# A nanobody against a DUF6922 protein, substitution by substitution

The target is a DUF6922 domain-containing protein from Bacillota, and the sequence used here may represent just one domain of it.

Target sequence: MKKTIPERFKIYFWDVNIDEIDLEKHKRFVIERILNYGDHQALFWLKENYDETMIKEAVKKSRNLTRKTARFWQAYFNLSEEEMRCFTKF

The binder is a nanobody, and both chains are numbered sequentially, without antibody numbering conventions.

Starting nanobody: QVQLVESGGALVQPGGSLRLSCAASGFTVSSSGMRWYRQAPGKEREWVAGMNNGGDKTSYEDSVKGRFTISRDDARNTVYLQMNSLKPEDTAVYYCNVFTGGEYWGQGTQVTVSS

The predicted pose of the binder on its target:
């Protein structure tokens, strides 16, 4: 059975065709969206579907985190700016 | 294959206007939501504007609201960003972005706002 994004969280994906999202294949995209825009219930759902290692990797490798999100998760995971792509130059 | 090619970036004076184009191939822009991002030197890449797949909903980052307009031309399979009242703070590489079977990015186009 294929897991999908719960109805109450679909608003965080208003600008995509949500039926094309695969939670396994597109995990970085899903994690980025929820970390940037999700509420507490969305974050809880995220942690039920992705372990902290997957979330930490998304935080390190994403170039699309908002400043607020990037700084929060930088502190949470005790990461340096050099470890996070969103703070490095292209 | 899905490709996005941005163009129209230029050097303009403060207060000027510029229209960016994002030519799409490998999918139809009217079937997918489209977004513009920008990255200024030394900063994280930030969302600027977005449009849903129906084209009837748009949204903008606060600092560009009222100055920038996202639009599309379905016949040309192209998305635009009209940028008016440009400020030095708008200097950045601008990227378009789509999610269609996966996430895709263009290579970007440089916009420089300087006297």
């Amino acid at each position: 059975m294929k897991k999908t994004i719960p109805e109450r969280f679909k608003i965080y994906f208003w600008d995509v065709n949500i039926d094309e999202i695969d939670l396994e294949k597109h995990k970085r995209f899903v994690i980025e969206r929820i970390l940037n825009y999700g509420d507490h219930q969305a974050l809880f759902w995220l942690k039920e579907n992705y372990d902290e290692t997957m979330i930490k990797e998304a935080v390190k490798k994403s170039r699309n985190l908002t400043r607020k999100t990037a700084r929060f998760w930088q502190a949470y995971f005790n990461l340096s700016e050099e470890e996070m792509r969103c703070f490095t130059k292209f | 294959q899905v490709q996005l090619v941005e163009s129209g970036g230029a050097l303009v004076q403060p207060g000027g206007s510029l229209r960016l184009s994002c030519a799409a191939s490998g999918f139809t822009v009217s079937s997918s939501g489209m977004r513009w991002y920008r990255q200024a030197p030394g900063k994280e890449r930030e969302w600027v504007a977005g449009m849903n797949n129906g084209g009837d909903k748009t949204s903008y980052e606060d600092s560009v609201k009222g100055r920038f307009t996202i639009s599309r031309d379905d016949a040309r399979n192209t998305v635009y960003l009209q940028m008016n009242s440009l400020k030095p703070e708008d200097t950045a590489v601008y990227y378009c972005n789509v999610f269609t079977g996966g996430e895709y990015w263009g290579q970007g186009t440089q916009v420089t706002v300087s006297s």

The site spans loops and helices. On the target, it includes a loop carrying W14, D15 and N17, a neighboring group made of V16, E20, I21, H26 and F29, and a basic stretch from R63 to R67. The nanobody meets these with its three CDR loops and part of its framework. All structures here are computed, as is every judgment of whether binding rises, falls or holds; nothing is measured.

## G to D at position 50 and S to R at position 59

Both positions are in CDR2, where G50 grazes the target's W14 and S59 rests against it. Relative to the starting design, the predicted outcome is a large loss. The mutant has no reliable pose. Burying a carboxylate beside the tryptophan could be costly, but either substitution might be responsible.

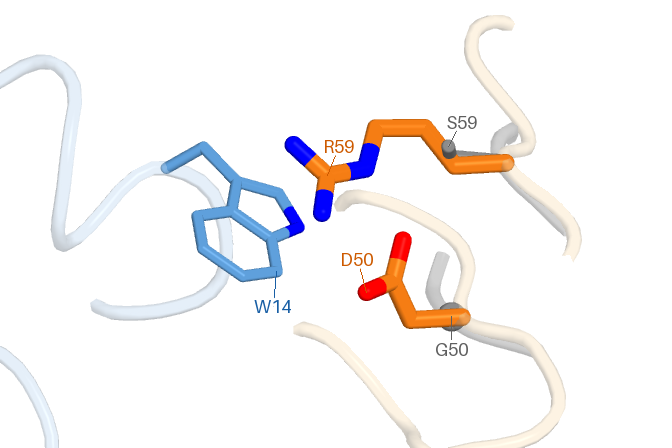
G to D at position 50 and S to R at position 59 near target W14, with old side chains gray, new ones orange and target residues blue. Dashes in these pictures mark polar contacts in a single prediction; only those that persist from model to model count as bonds in the text.

## R to Y at position 35 and G to K at position 101

The binder's R35, in CDR1, lies against target D15, forming a salt bridge and hydrogen bonding to its backbone, although it is also close to the like-charged target R33. G101, in CDR3, makes a backbone hydrogen bond to target E20. If we introduce both substitutions, we see much looser predicted binding. No convincing complex forms. Tyrosine cannot replace the salt bridge, which is a plausible cause, though the pair leaves it unproven.

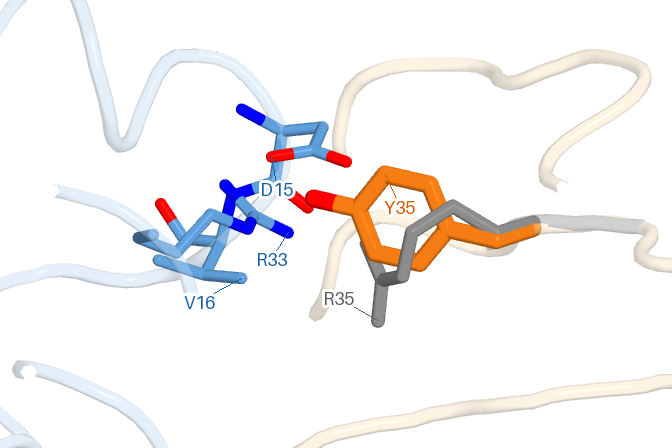
R to Y at position 35, overlaid on the earlier pose, with target D15, V16 and R33.

## G to Y at position 101

Here only G101 changes, the residue whose backbone bonds to target E20. This mutant is predicted to underperform the starting design by a wide margin. Its placement is too uncertain to read contacts from, so all we learn is that tyrosine does poorly here with the starting residues around it.

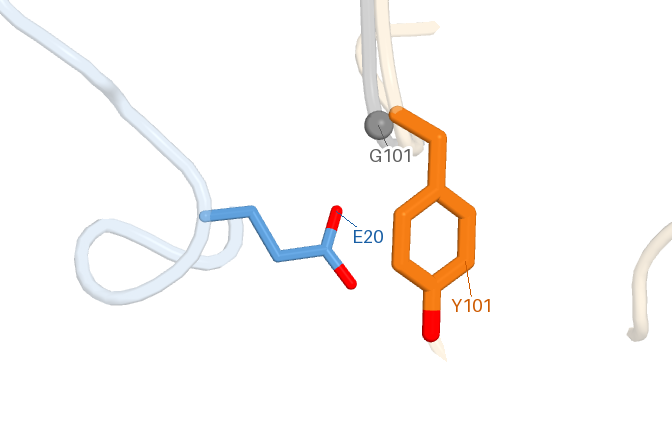
G to Y at position 101, overlaid on the earlier pose, with target E20.

## S to R at position 59 and G to K at position 101

The binder's S59 sits against target W14, and G101 bonds to target E20. The predicted affinity of this pair exceeds that of the starting design, and the mutant becomes the best design so far.

R59 still lies on W14, while K101 keeps the backbone bond and also packs against E20. Arginine suits an aromatic face and lysine suits an acidic neighbor, so either could help. Both appeared in failed pairs earlier, which shows how little a double mutant says about each member.

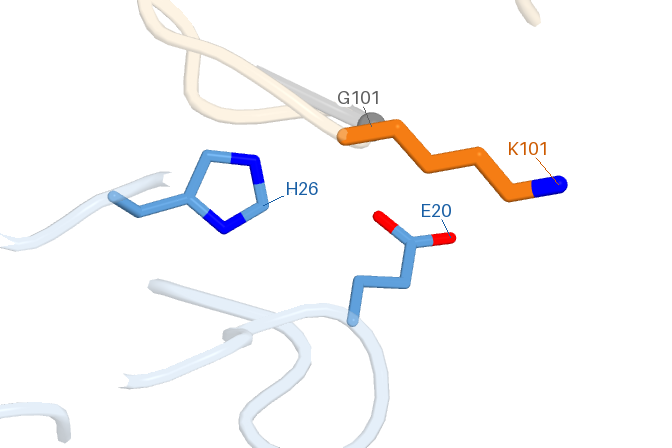
G to K at position 101, with target E20 and H26.

## G to L at position 50

The binder's G50 only brushes target W14. With leucine in its place, predicted binding worsens sharply. There is no dependable pose. Since a charged and a hydrophobic replacement have now both appeared in failures, the likely problem is a lack of room beside the tryptophan.

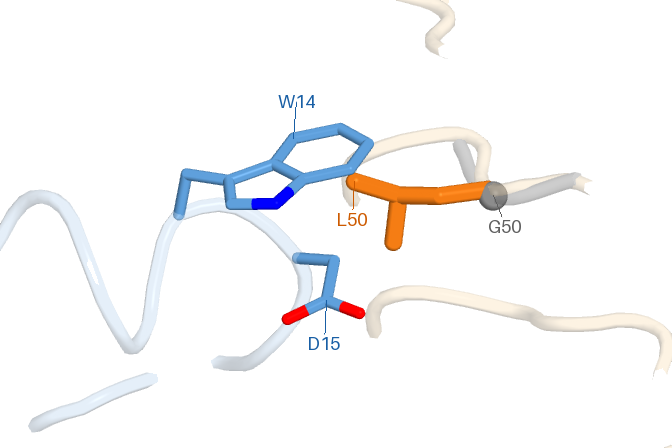
G to L at position 50, overlaid on the earlier pose, with target W14 and D15.

## R to N at position 35 and F to V at position 99

The binder's R35 pairs with target D15, and F99, in CDR3, nestles among target V16, E20, I21, H26 and F29. Against the best design so far, the computed result is a heavy loss. The mutant finds no clear docking position. Asparagine lacks the charge and reach of arginine, and valine would fill less space than phenylalanine; either shortfall could be enough.

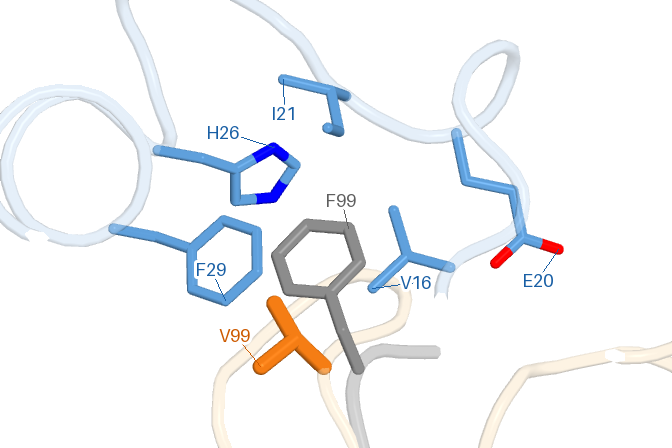
F to V at position 99, overlaid on the earlier pose, with target V16, E20, I21, H26 and F29.

## S to G at position 31

S31, in CDR1, makes only glancing contact with target N17. If we put glycine here, predicted binding stays about steady. The same faint contact remains, suggesting that the serine hydroxyl contributes little. The best design so far keeps its serine.

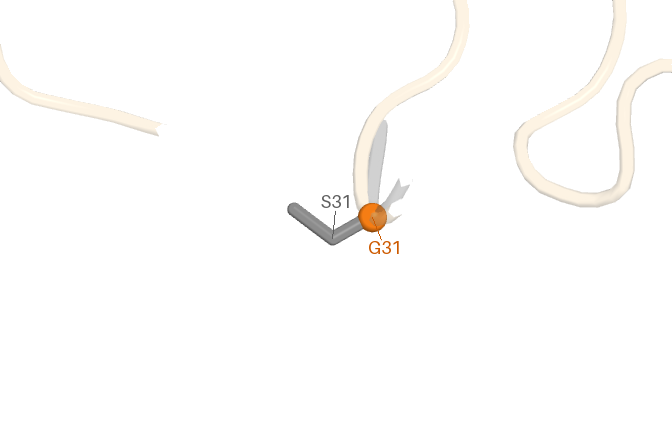
S to G at position 31, with no target residue near enough to be drawn.

## F to K at position 99 and E to L at position 103

The binder's F99 occupies the pocket around target V16, I21 and F29. E103, also in CDR3, leans on F29 and sits near the like-charged target E32. The mutant is predicted to fall far short of the best design so far. It yields no trustworthy pose. Leucine might relieve the repulsion, but lysine would bring a charge into a largely hydrophobic pocket, and I suspect that cost dominates.

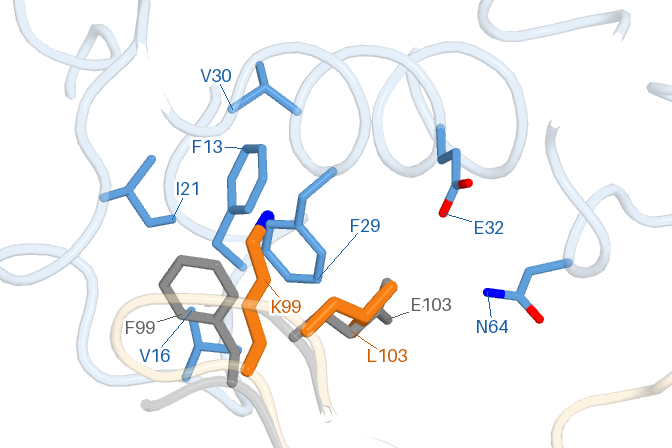
F to K at position 99 and E to L at position 103, overlaid on the earlier pose, with target residues including V16, I21, F29 and E32.

## S to H at position 32

S32, in CDR1, just reaches target E20. With histidine, the predicted affinity surpasses that of the best design so far, and H32 is carried forward.

The imidazole hydrogen bonds to E20, apparently spanning a gap that serine cannot. Its neighbors engage as well: the binder's S31 makes a backbone hydrogen bond to target N17, and the binder's N53 both bonds to and packs against N17. One substitution seems to settle this whole polar edge.

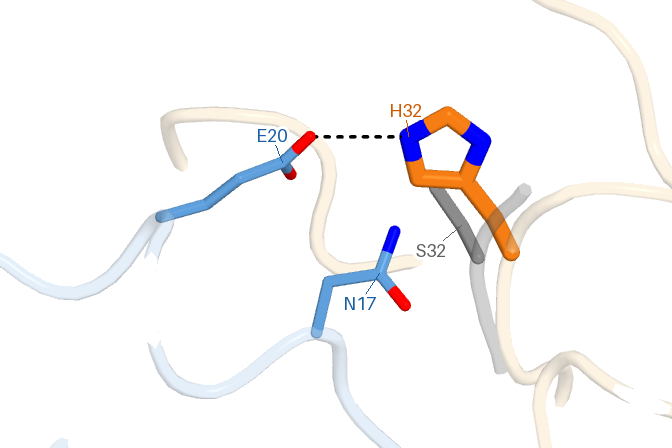
S to H at position 32, with target N17 and E20.

## K to Y at position 101

The binder's K101 packs against target E20 and bonds to it through the backbone. On changing it to tyrosine, predicted binding holds roughly level, so lysine stays.

Y101 still packs on E20, but its backbone bond goes to target H26 instead, and the binder's N53 no longer packs on target N17. Evidently a positive charge is not essential here. Tyrosine fared very badly in the starting design, so its tolerance probably depends on R59, H32 or both.

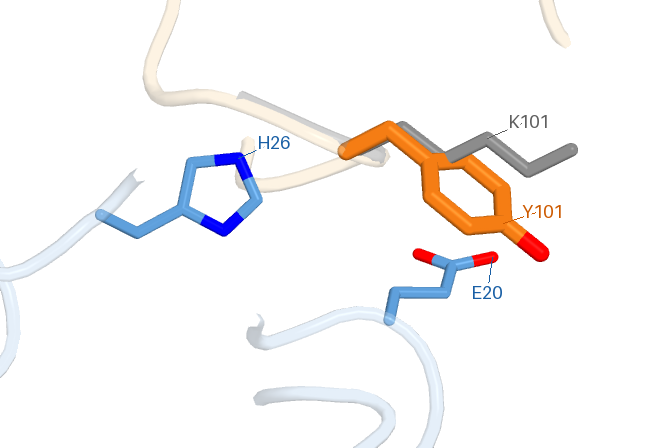
K to Y at position 101, with target E20 and H26.

## K to E at position 101

This substitution reverses the charge of the binder's K101, which lies against target E20. The predicted outcome, compared with the best design so far, is a loss. E101 preserves both the backbone bond and the packing, but brings two carboxylates together. Repulsion is the natural explanation, given that neutral tyrosine is accepted in the same setting.

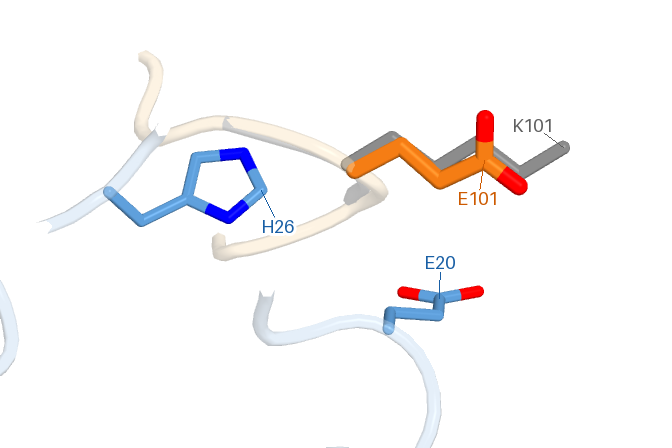
K to E at position 101, with target E20 and H26.

## N to D at position 52

N52, in CDR2, is another residue resting on target W14. If we introduce aspartate, we see essentially unchanged predicted binding. D52 packs on the tryptophan too, so shape may matter more than charge here. The asparagine is retained.

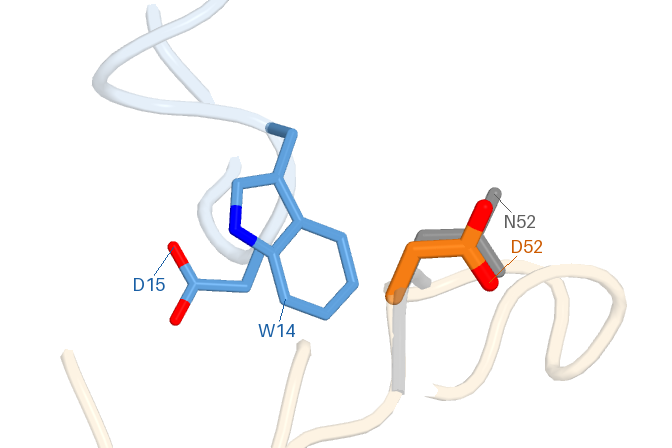
N to D at position 52, with target W14 and D15.

## N to Y at position 52 and F to W at position 99

The binder's N52 contacts target W14, while F99 sits in the pocket between target V16 and F29. This mutant is predicted to bind much less well than the best design so far. It cannot be placed with any assurance. Both substitutions add bulk where the chains already meet, so crowding at either position is plausible.

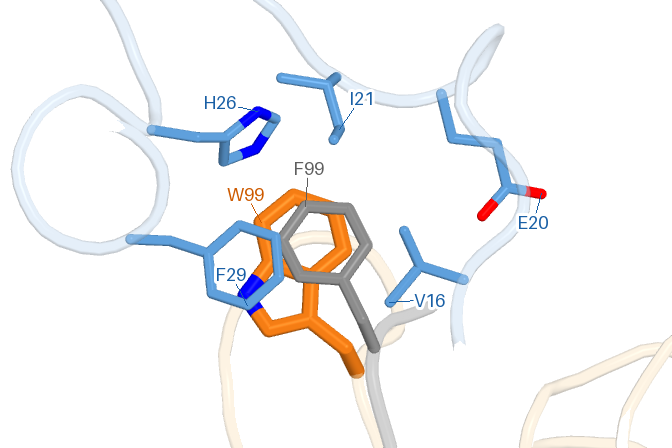
F to W at position 99, with target V16, E20, I21, H26 and F29.

## S to Y at position 31 and G to S at position 33

In CDR1, the backbone of S31 bonds to target N17, and G33 lightly touches target D15. The predicted affinity of this pair trails far behind that of the best design so far.

The nanobody docks differently. Y31 packs on target W14 and Y37, while S33 hydrogen bonds to the backbone of target R63, bonds through its own backbone to N64, and packs on F90. One or both larger side chains probably fail to fit the original arrangement, and the new contacts do not appear to compensate.

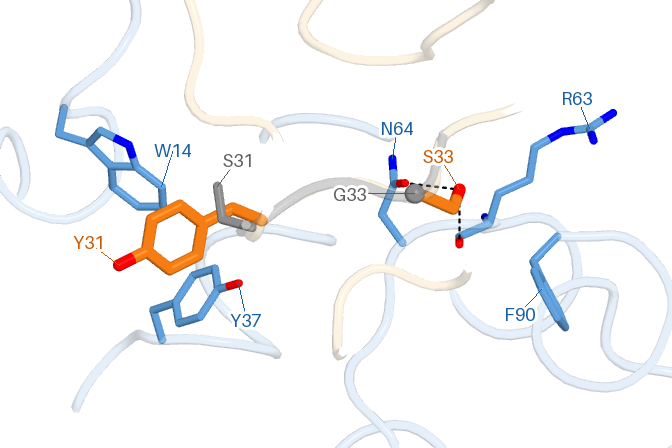
S to Y at position 31 and G to S at position 33, with the two binders superimposed and target W14, Y37, R63, N64 and F90 drawn.

## T to V at position 100 and K to Y at position 101

The binder's T100 skims target E20, while K101 packs on it and bonds to it through the backbone. With both substitutions, predicted binding improves, and this mutant becomes the best design so far.

The backbone of Y101 now bonds to both E20 and H26 of the target, and the residue still packs on E20. The binder's H32 gains a hydrogen bond to target N17, although N53 loses its packing there. Since tyrosine alone made little difference in this background, valine appears to tip the balance. V100 itself hardly contacts E20, so it may act by shaping the loop.

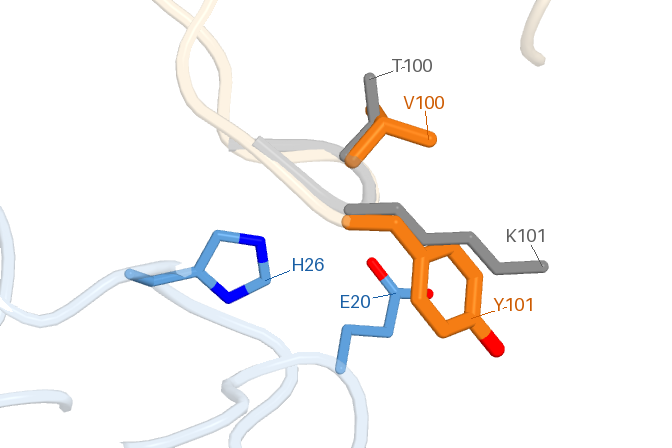
T to V at position 100 and K to Y at position 101, with target E20 and H26.

## G to E at position 102

G102, in CDR3, has only a slight contact with target H26. Relative to the best design so far, the computed outcome for glutamate is a loss. E102 does form a salt bridge with target K25, so the contacts do not explain the result. Perhaps the loop needs the conformational freedom of glycine.

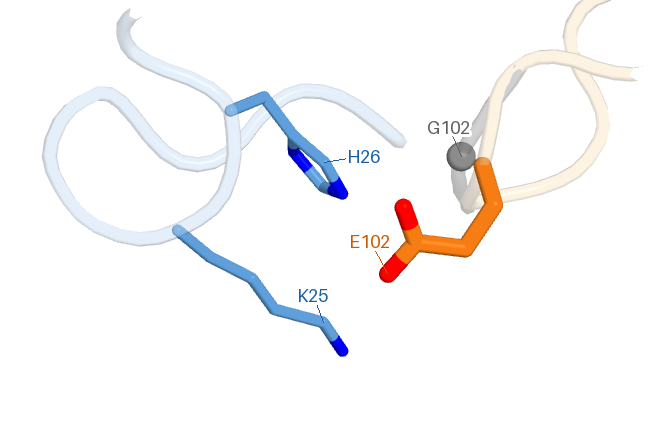
G to E at position 102, with target K25 and H26.

## F to R at position 99 and Y to G at position 101

The binder's F99 fills its pocket, and Y101 bonds through its backbone to target E20 and H26. If we replace both, we see far looser predicted binding. No credible pose emerges. Glycine at position 101 was compatible with docking in the starting design, so arginine in the hydrophobic pocket is the likelier cause, though it is not tested alone.

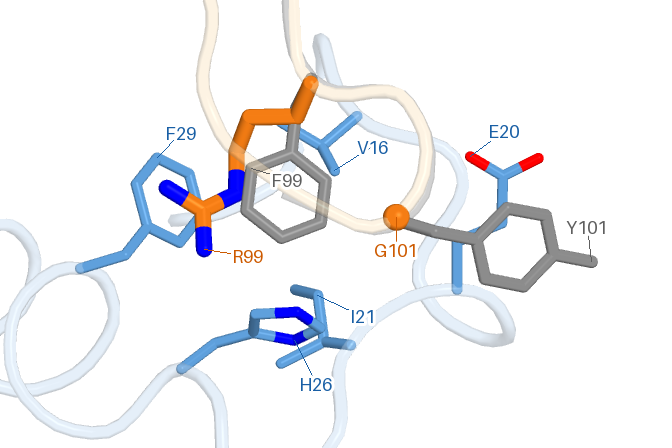
F to R at position 99 and Y to G at position 101, overlaid on the earlier pose, with target V16, E20, I21, H26 and F29.

## What the target asks of a binder

The best design overall carries S to H at position 32, S to R at position 59, T to V at position 100 and K to Y at position 101, where the start had glycine. It is predicted to bind far better than the starting nanobody, with a confidently modelled interface.

Final nanobody: QVQLVESGGALVQPGGSLRLSCAASGFTVSSHGMRWYRQAPGKEREWVAGMNNGGDKTRYEDSVKGRFTISRDDARNTVYLQMNSLKPEDTAVYYCNVFVYGEYWGQGTQVTVSS

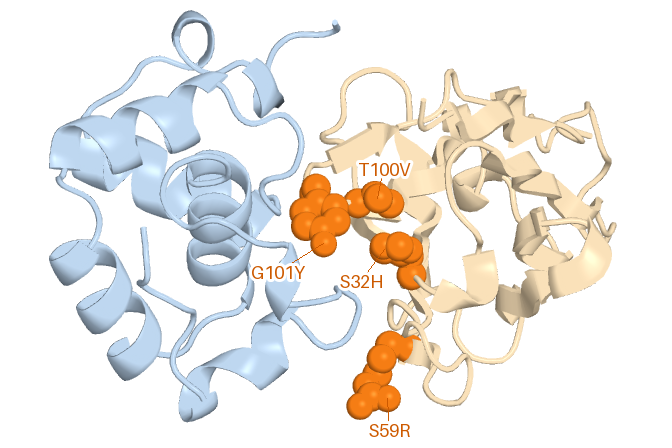
The final complex, with the target pale blue, the binder pale orange and side chains that differ from the start as orange spheres.

The predictions favor keeping phenylalanine at binder position 99, in the pocket of target V16, E20, I21, H26 and F29, and arginine at position 35, opposite target D15. Every mutant altering either does badly, although each also carries a second substitution.

Around target W14, they favor glycine at binder position 50, a compact asparagine or aspartate at 52, and arginine at 59 alongside K57. Target N17 and E20 suit hydrogen bonding partners, notably histidine at binder position 32. Position 101 accepts lysine or, with suitable residues around it, tyrosine, which does best next to V100. The framework contacts of binder E44 with target R67, and of R45 and W105 with target N64, complete the interface but are untested.

The models argue against an acidic residue at binder position 101 or 102, a charge in the F99 pocket, and added bulk at position 50 or at positions 31 and 33 together. They reward contacts that reinforce the existing pose, and a new salt bridge alone does not guarantee a predicted gain.